# A nanobody against a sunflower B3-domain transcription factor

The target is a B3-domain family transcription factor from Helianthus annuus.

Target sequence: MTETSSSIREPSFCRHLNRADEFIMALPSDATTKLWGVYKAPTNVLIETDDGRKFIVYISEAKGMFFLFNGWSDVITHLGIIFGSFVIFTPLDSTRFKLTYFVNGLLI

Starting nanobody, numbered sequentially along the chain: QVQLQESGGGLVQPGGSLRLSCAASGSSLSLAFMGWYRQAPGKQREQVATIDENGLFYYADSVKGRFTISRDNAKNTVYLQMNSLKPEDTAVYYCNAFTLRDDGPPSSSWGQGTQVTVSS

Predicted starting complex, target first:
């Protein structure tokens, strides 16, 4: 049942990652509106990579915008993401994202 | 335009305490996050503690149980109570405010920093 609803996919979205995003990173509003609408963002999401790593990252909300907060810097550190990288989030369902990232045009 | 003023740094012996304060000023303040970061010589700036407008907080593992962040939204001020200070806490401590704008992307403002030195 829940796996069937997770097959309804929203578009991927991307961020060019800079040092200001190391600890707190804003999510694009159009992406979060499609995923969560105005009222029902989850308290946390699961970020998954192709190699099977999974990270719990907490969501904070301010003035209708949503932010990756507690746990996000752990993703940066554990994956070895280099600032200047391009990260792509692919929603698997409303609470799970697949993350891929590129360094100098090389998929990591 | 947000201006940040830190205070409360100084020289303290190991085991001592300091309380840092950072007051934000400017027009139309919407401070989604405020926090403290530090940079020791030869090292990258690291997050120490951050708190959002609802009181959700984060602490670096190295300071958990010793430091407490708090926030007075009415005064747009964030505080860092630092107890049981160690020489490893020696750094310049920077205040940061993460500001939401009605007509654009969020912005980040930094204070000029306050030195904390823990030395016998």
């Amino acid at each position: 049942m829940t796996e069937t609803s997770s097959s309804i996919r929203e578009p991927s979205f991307c961020r060019h990652l800079n040092r200001a995003d190391e600890f707190i990173m804003a999510l694009p509003s159009d992406a979060t509106t499609k995923l969560w609408g105005v009222y029902k963002a989850p308290t946390n999401v699961l970020i998954e990579t192709d190699d099977g790593r999974k990270f719990i990252v907490y969501i904070s909300e301010a003035k209708g915008m949503f932010f990756l907060f507690n746990g996000w810097s752990d993703v940066i550190t554990h994956l070895g993401i280099i600032f200047g990288s391009f990260v792509i989030f692919t929603p698997l369902d409303s609470t799970r994202f697949k993350l891929t990232y590129f360094v100098n045009g090389l998929l990591i | 335009q947000v201006q940040l003023q830190e205070s409360g740094g100084g020289l303290v012996q190991p085991g001592g305490s300091l309380r840092l304060s950072c007051a934000a000023s400017g027009s139309s303040l919407s401070l989604a996050f405020m926090g403290w970061y530090r940079q020791a010589p030869g090292k990258q700036r690291e997050q120490v503690a951050t708190i959002d407008e609802n009181g959700l907080f984060y602490y670096a593992d190295s300071v958990k149980g010793r430091f407490t962040i708090s926030r007075d939204n009415a005064k747009n001020t964030v505080y860092l109570q630092m107890n049981s200070l160690k020489p490893e806490d020696t750094a310049v401590y920077y205040c940061n405010a993460f500001t939401l704008r009605d007509d654009g992307p969020p912005s980040s403002s930094w204070g000029q920093g306050t030195q904390v030195t823990v030395s016998s």

All structures and binding outcomes here come from prediction, and none was measured.

## F33Y

With F33Y in the nanobody's CDR1, predicted affinity fell. The substitution added a hydroxyl to an aromatic ring, but neither the starting design nor this candidate could be placed reliably on the target, so no contact explained the drop.

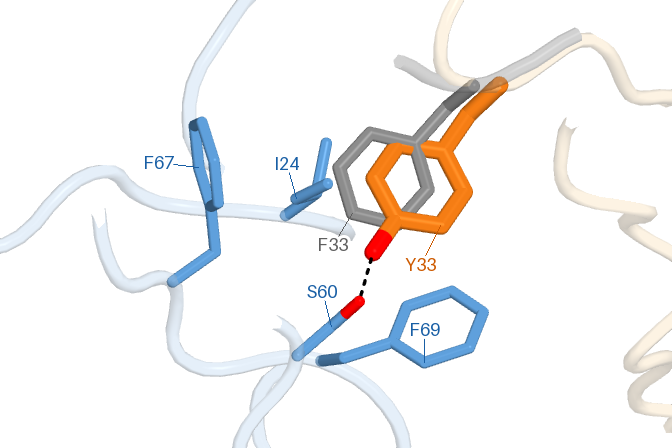
F33Y with target I24, S60, F67 and F69, showing the old side chain in gray, the new one in orange and target residues in blue. Dashes in these pictures mark polar contacts in a single prediction; the text follows the consensus of the predictions, so the two can differ.

## L56W

L56W, in CDR2, was predicted to be damaging. The binding mode was uncertain with either side chain, leaving it unclear whether tryptophan's bulk was responsible. The starting design remained the best so far.

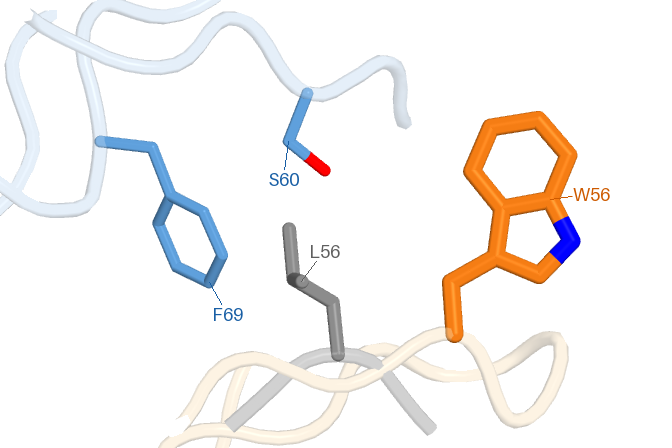
L56W with target S60 and F69.

## E53S

Computed binding went up with E53S in CDR2, and the substitution was carried forward. The nanobody now had a well-defined position on the target, although S53 itself made no lasting contact. This loop lay near target E61, so removing a negative charge may have relieved repulsion.

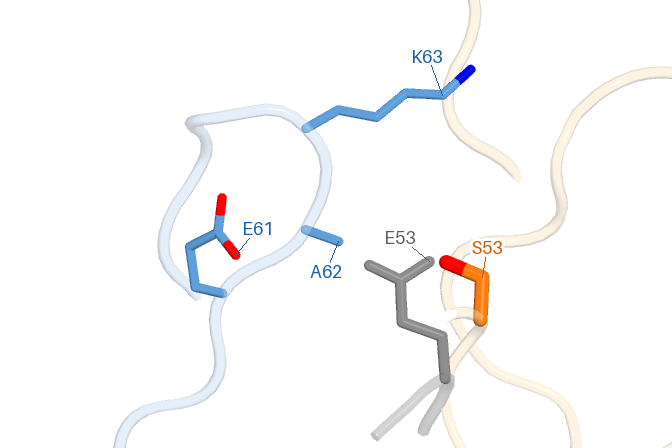
E53S with target E61, A62 and K63.

## A32K

A32K in CDR1 made predicted affinity fall sharply. The small alanine had just grazed target A62, and with lysine the complex was no longer reliably modelled. A long, positive side chain may have been hard to fit so near target K63.

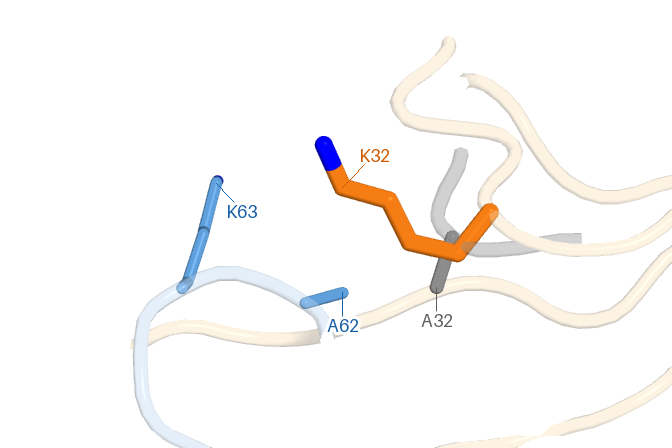
A32K with target A62 and K63.

## L56P

The CDR2 substitution L56P was predicted to be severely damaging. Leucine had made no persistent contact, yet proline left the docking uncertain. Proline restricts the backbone and lacks an amide hydrogen, so it may have distorted the loop.

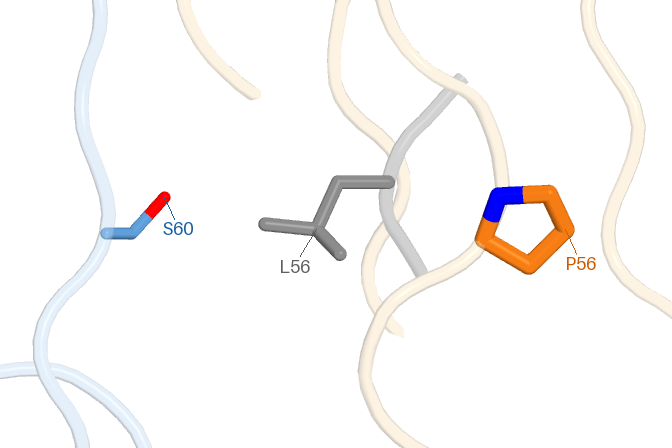
L56P laid onto the earlier design's pose, with target S60.

## N54Y

With N54Y in CDR2, computed binding went down steeply. Asparagine had lightly brushed target E61, whereas the tyrosine candidate had no dependable placement. This edge of the interface may suit a compact polar group better than a large ring.

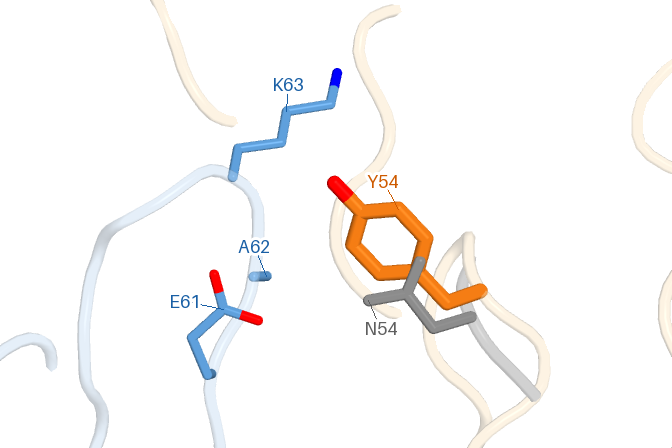
N54Y with target E61, A62 and K63.

## L56T

L56T was predicted to be tolerated, with no clear change from the best design so far. Threonine made glancing contact with target F69, where leucine had made no steady contact. Leucine's hydrophobic bulk therefore seemed dispensable, but the substitution was not kept.

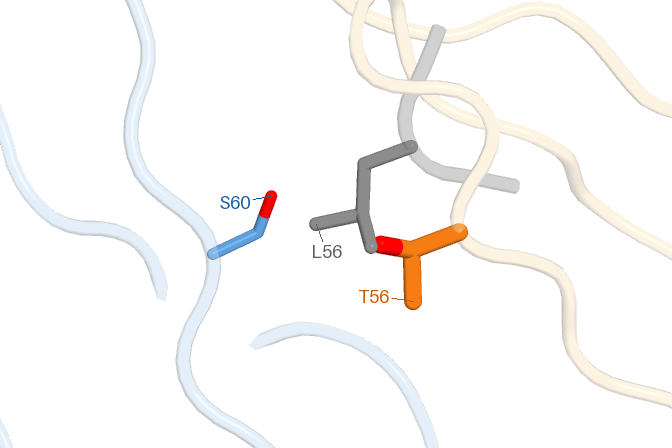
L56T with target S60.

## L56R/F98L

Pairing L56R in CDR2 with F98L in CDR3 left predicted affinity about level. Unlike the leucine it replaced, R56 hydrogen-bonded to the backbone of target I59. F98 had rested against target I24 and F67, while the smaller L98 reached only F67.

Elsewhere, nanobody S30 gained a hydrogen bond to target K63, and nanobody P106 took over from L100 against target F67. Gains and losses may have cancelled, and neither substitution was carried forward.

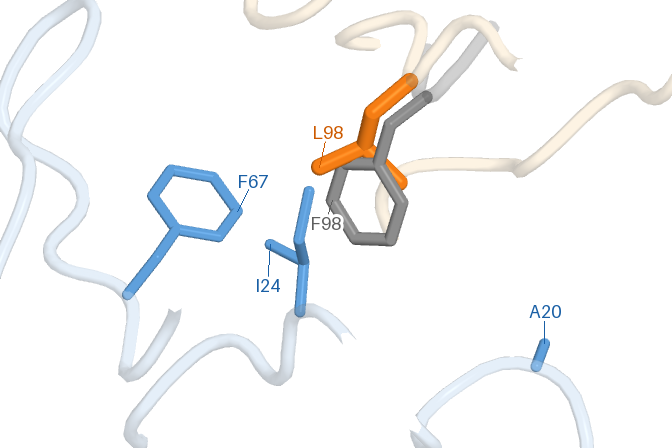
F98L with target A20, I24 and F67.

## F33L

Predicted affinity fell heavily with F33L. In the best design so far, the CDR1 phenylalanine lay against target I24, S60, F67 and F69, a largely hydrophobic patch. With leucine, no convincing complex emerged. Leucine is also hydrophobic, which suggests that the ring's size and flat shape mattered.

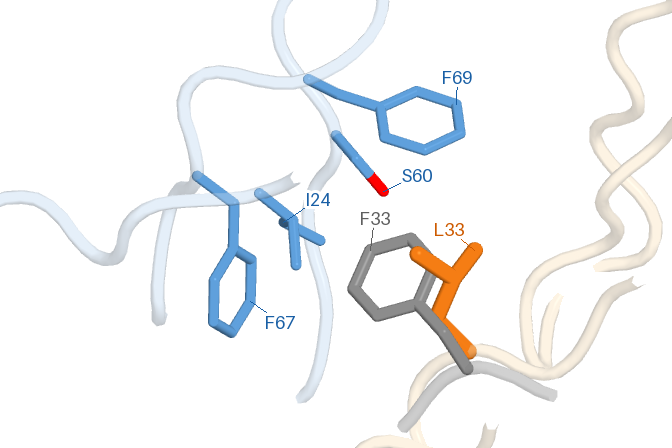
F33L with target I24, S60, F67 and F69.

## Y58N

Y58N in the nanobody's CDR2 was predicted to be strongly damaging. Tyrosine had leaned on target F69 and N70, and the asparagine candidate had no reliable binding mode. The shorter side chain probably could not cover that surface.

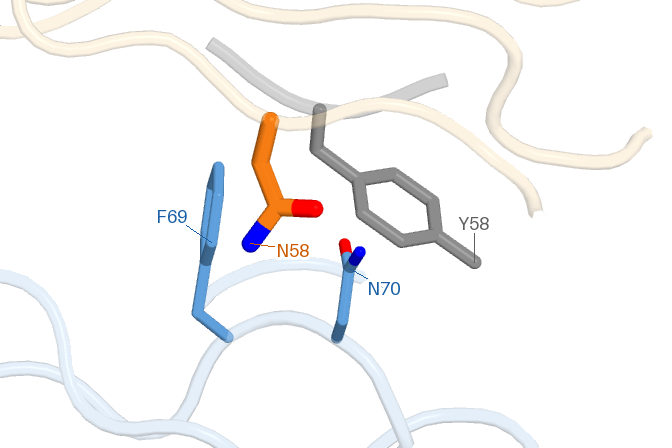
Nanobody Y58N with target F69 and N70.

## Y58R

With Y58R, predicted affinity rose greatly, and this candidate became the best design so far. Arginine kept tyrosine's contact with target N70 but exchanged target F69 for the target's own Y58. The nanobody framework also engaged: Q44 met target T77, and Q47 both lay against target N70 and hydrogen-bonded to it.

Arginine is long, and its flat, charged tip can sit well against an aromatic ring. That reach, which asparagine lacks, may have let the whole nanobody settle more favorably.

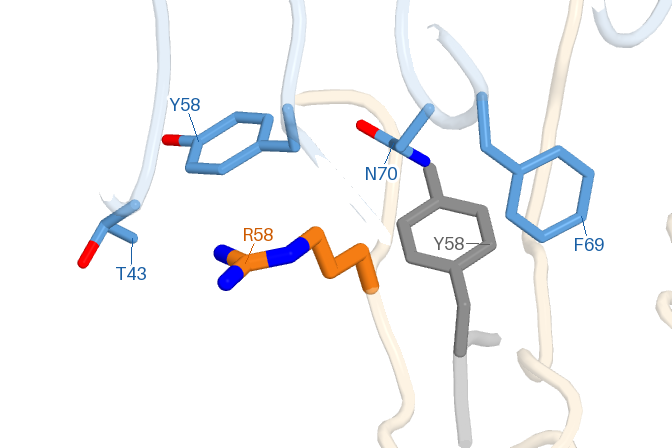
Nanobody Y58R with target T43, Y58, F69 and N70.

## L56R

Computed binding held roughly steady when L56R was made alone. Neither leucine nor arginine kept a stable contact, and the earlier hydrogen bond to target I59 did not recur. The side chain seemed peripheral, and leucine was retained.

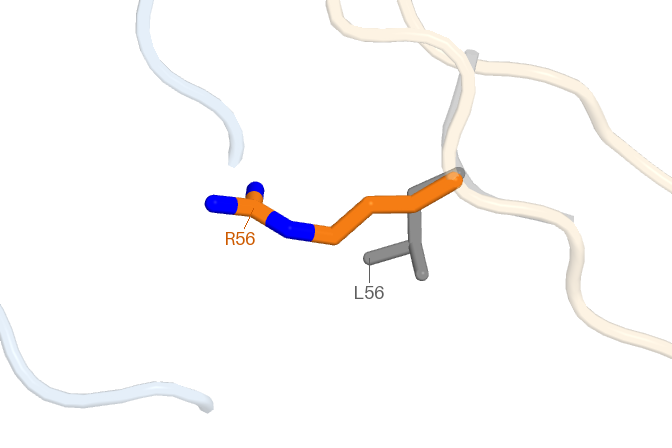
L56R, with no target residue close enough to be drawn.

## F98L

F98L alone sent computed binding far down. Leucine still touched target I24 and F67, as phenylalanine had, but nanobody Q44 lost target T77 and Q47 lost its hold on target N70.

The ring may have helped set the angle that brought the framework into contact. Those framework contacts had not yet formed when L56R/F98L was tried, which could explain the milder outcome then.

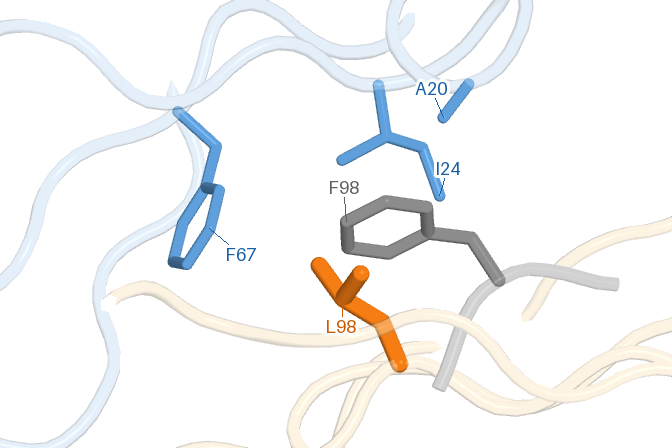
F98L with target A20, I24 and F67.

## F33P/G104D

Together, F33P in CDR1 and G104D in CDR3 were predicted to be highly damaging. F33 had covered target I24, S60, A62, F67 and F69, while G104 had no regular partner. The new candidate could not be docked with confidence. Losing the ring was a plausible cause, but replacing a flexible glycine with a charged residue could also have contributed.

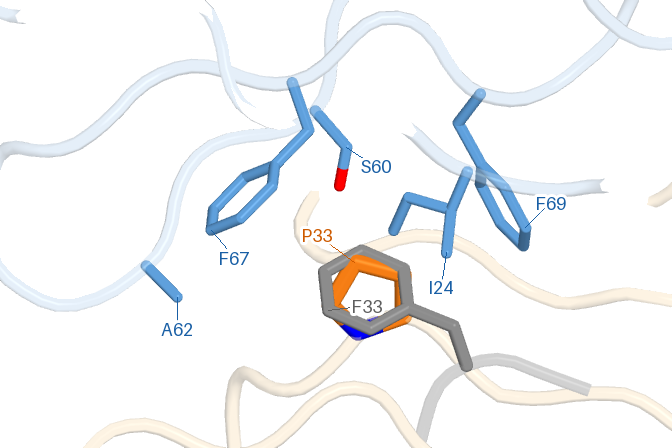
F33P with target I24, S60, A62, F67 and F69.

## F33W/R58E

Predicted affinity fell a long way with F33W/R58E, and the placement became uncertain. Tryptophan enlarged the ring that had fitted the patch around target F67 and F69. Glutamate shortened the side chain that had reached target Y58 and N70, and reversed its charge. Either change, or both, could have been responsible.

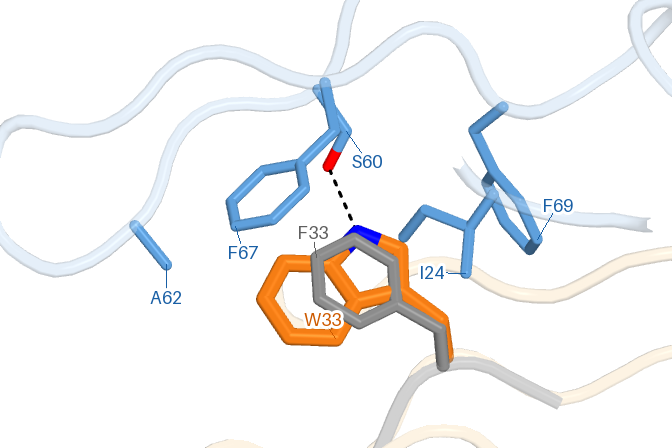
F33W with target I24, S60, A62, F67 and F69.

## F33L

F33L, now made in the design carrying R58, again drove computed binding down sharply. Phenylalanine's contacts with target I24, S60, A62, F67 and F69 gave way to a poorly defined complex. The improvement from Y58R apparently had not made the ring expendable.

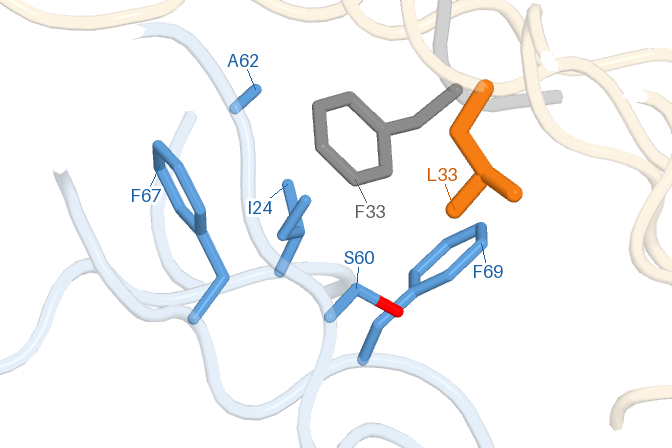
F33L laid onto the earlier design's pose, with target I24, S60, A62, F67 and F69.

## D102N/S108H

The CDR3 pair D102N/S108H was predicted to be advantageous, and both substitutions were kept. At position 102, a salt bridge to target K63 became a hydrogen bond. S108 had touched target A20, and the larger histidine reached both A20 and F23. Nanobody F98 also gained contact with target A20.

Fuller coverage of this helical surface may have helped, and an exposed salt bridge can cost little to give up. Neither substitution was tested alone, however, so the gain belonged to the pair.

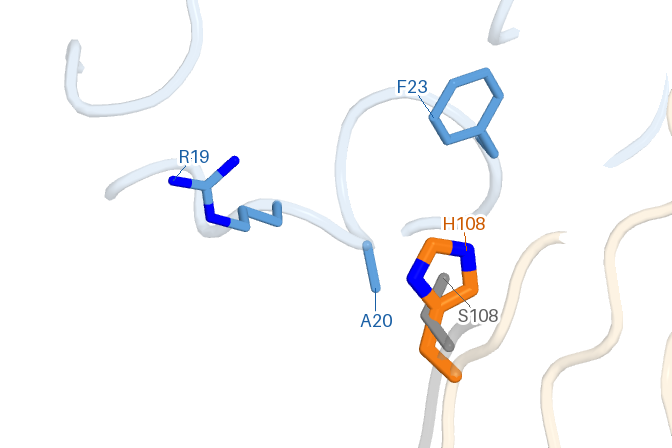
S108H with target R19, A20 and F23.

## The final design and what this target wants

The best design overall carried E53S/Y58R/D102N/S108H. Its predicted affinity was far above that of the start, and its interface was confidently modelled.

Final sequence: QVQLQESGGGLVQPGGSLRLSCAASGSSLSLAFMGWYRQAPGKQREQVATIDSNGLFRYADSVKGRFTISRDNAKNTVYLQMNSLKPEDTAVYYCNAFTLRNDGPPSHSWGQGTQVTVSS

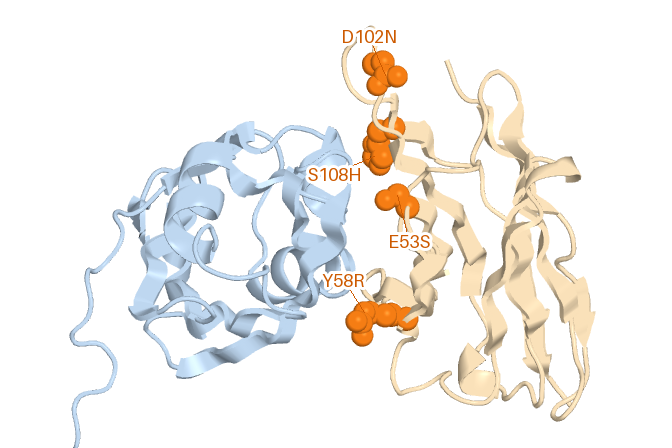
The whole final complex, with the target in pale blue, the nanobody in pale orange and side chains that differ from the start as orange spheres.

The predictions favored a hydrophobic center. Nanobody F33 covered the patch formed by target I24, S60, A62, F67 and F69, and every candidate that replaced it fared worse. F98 lay against target A20 and I24, L100 against target A62, K63 and F67, and nanobody Y37, H108 and W110 gathered around target F23.

Polar contacts surrounded that center. In the nanobody framework, R45 formed a salt bridge with target E22 and a hydrogen bond with S73, while Q47 hydrogen-bonded to target N70, G71 and D74. In CDR2, T50, D52 and N54 hydrogen-bonded to target N70, S60 and the E61 backbone, respectively. Of these positions, only 54 was varied.

For the binder, the predictions favored phenylalanine at 33 and 98, arginine at 58 to reach target Y58 and N70, a small neutral serine at 53, and N102 together with H108. Position 56 accepted leucine, threonine or arginine. They argued against tryptophan or proline at 56, lysine at 32, tyrosine at 54, a short side chain such as asparagine at 58, and trading either central phenylalanine for leucine.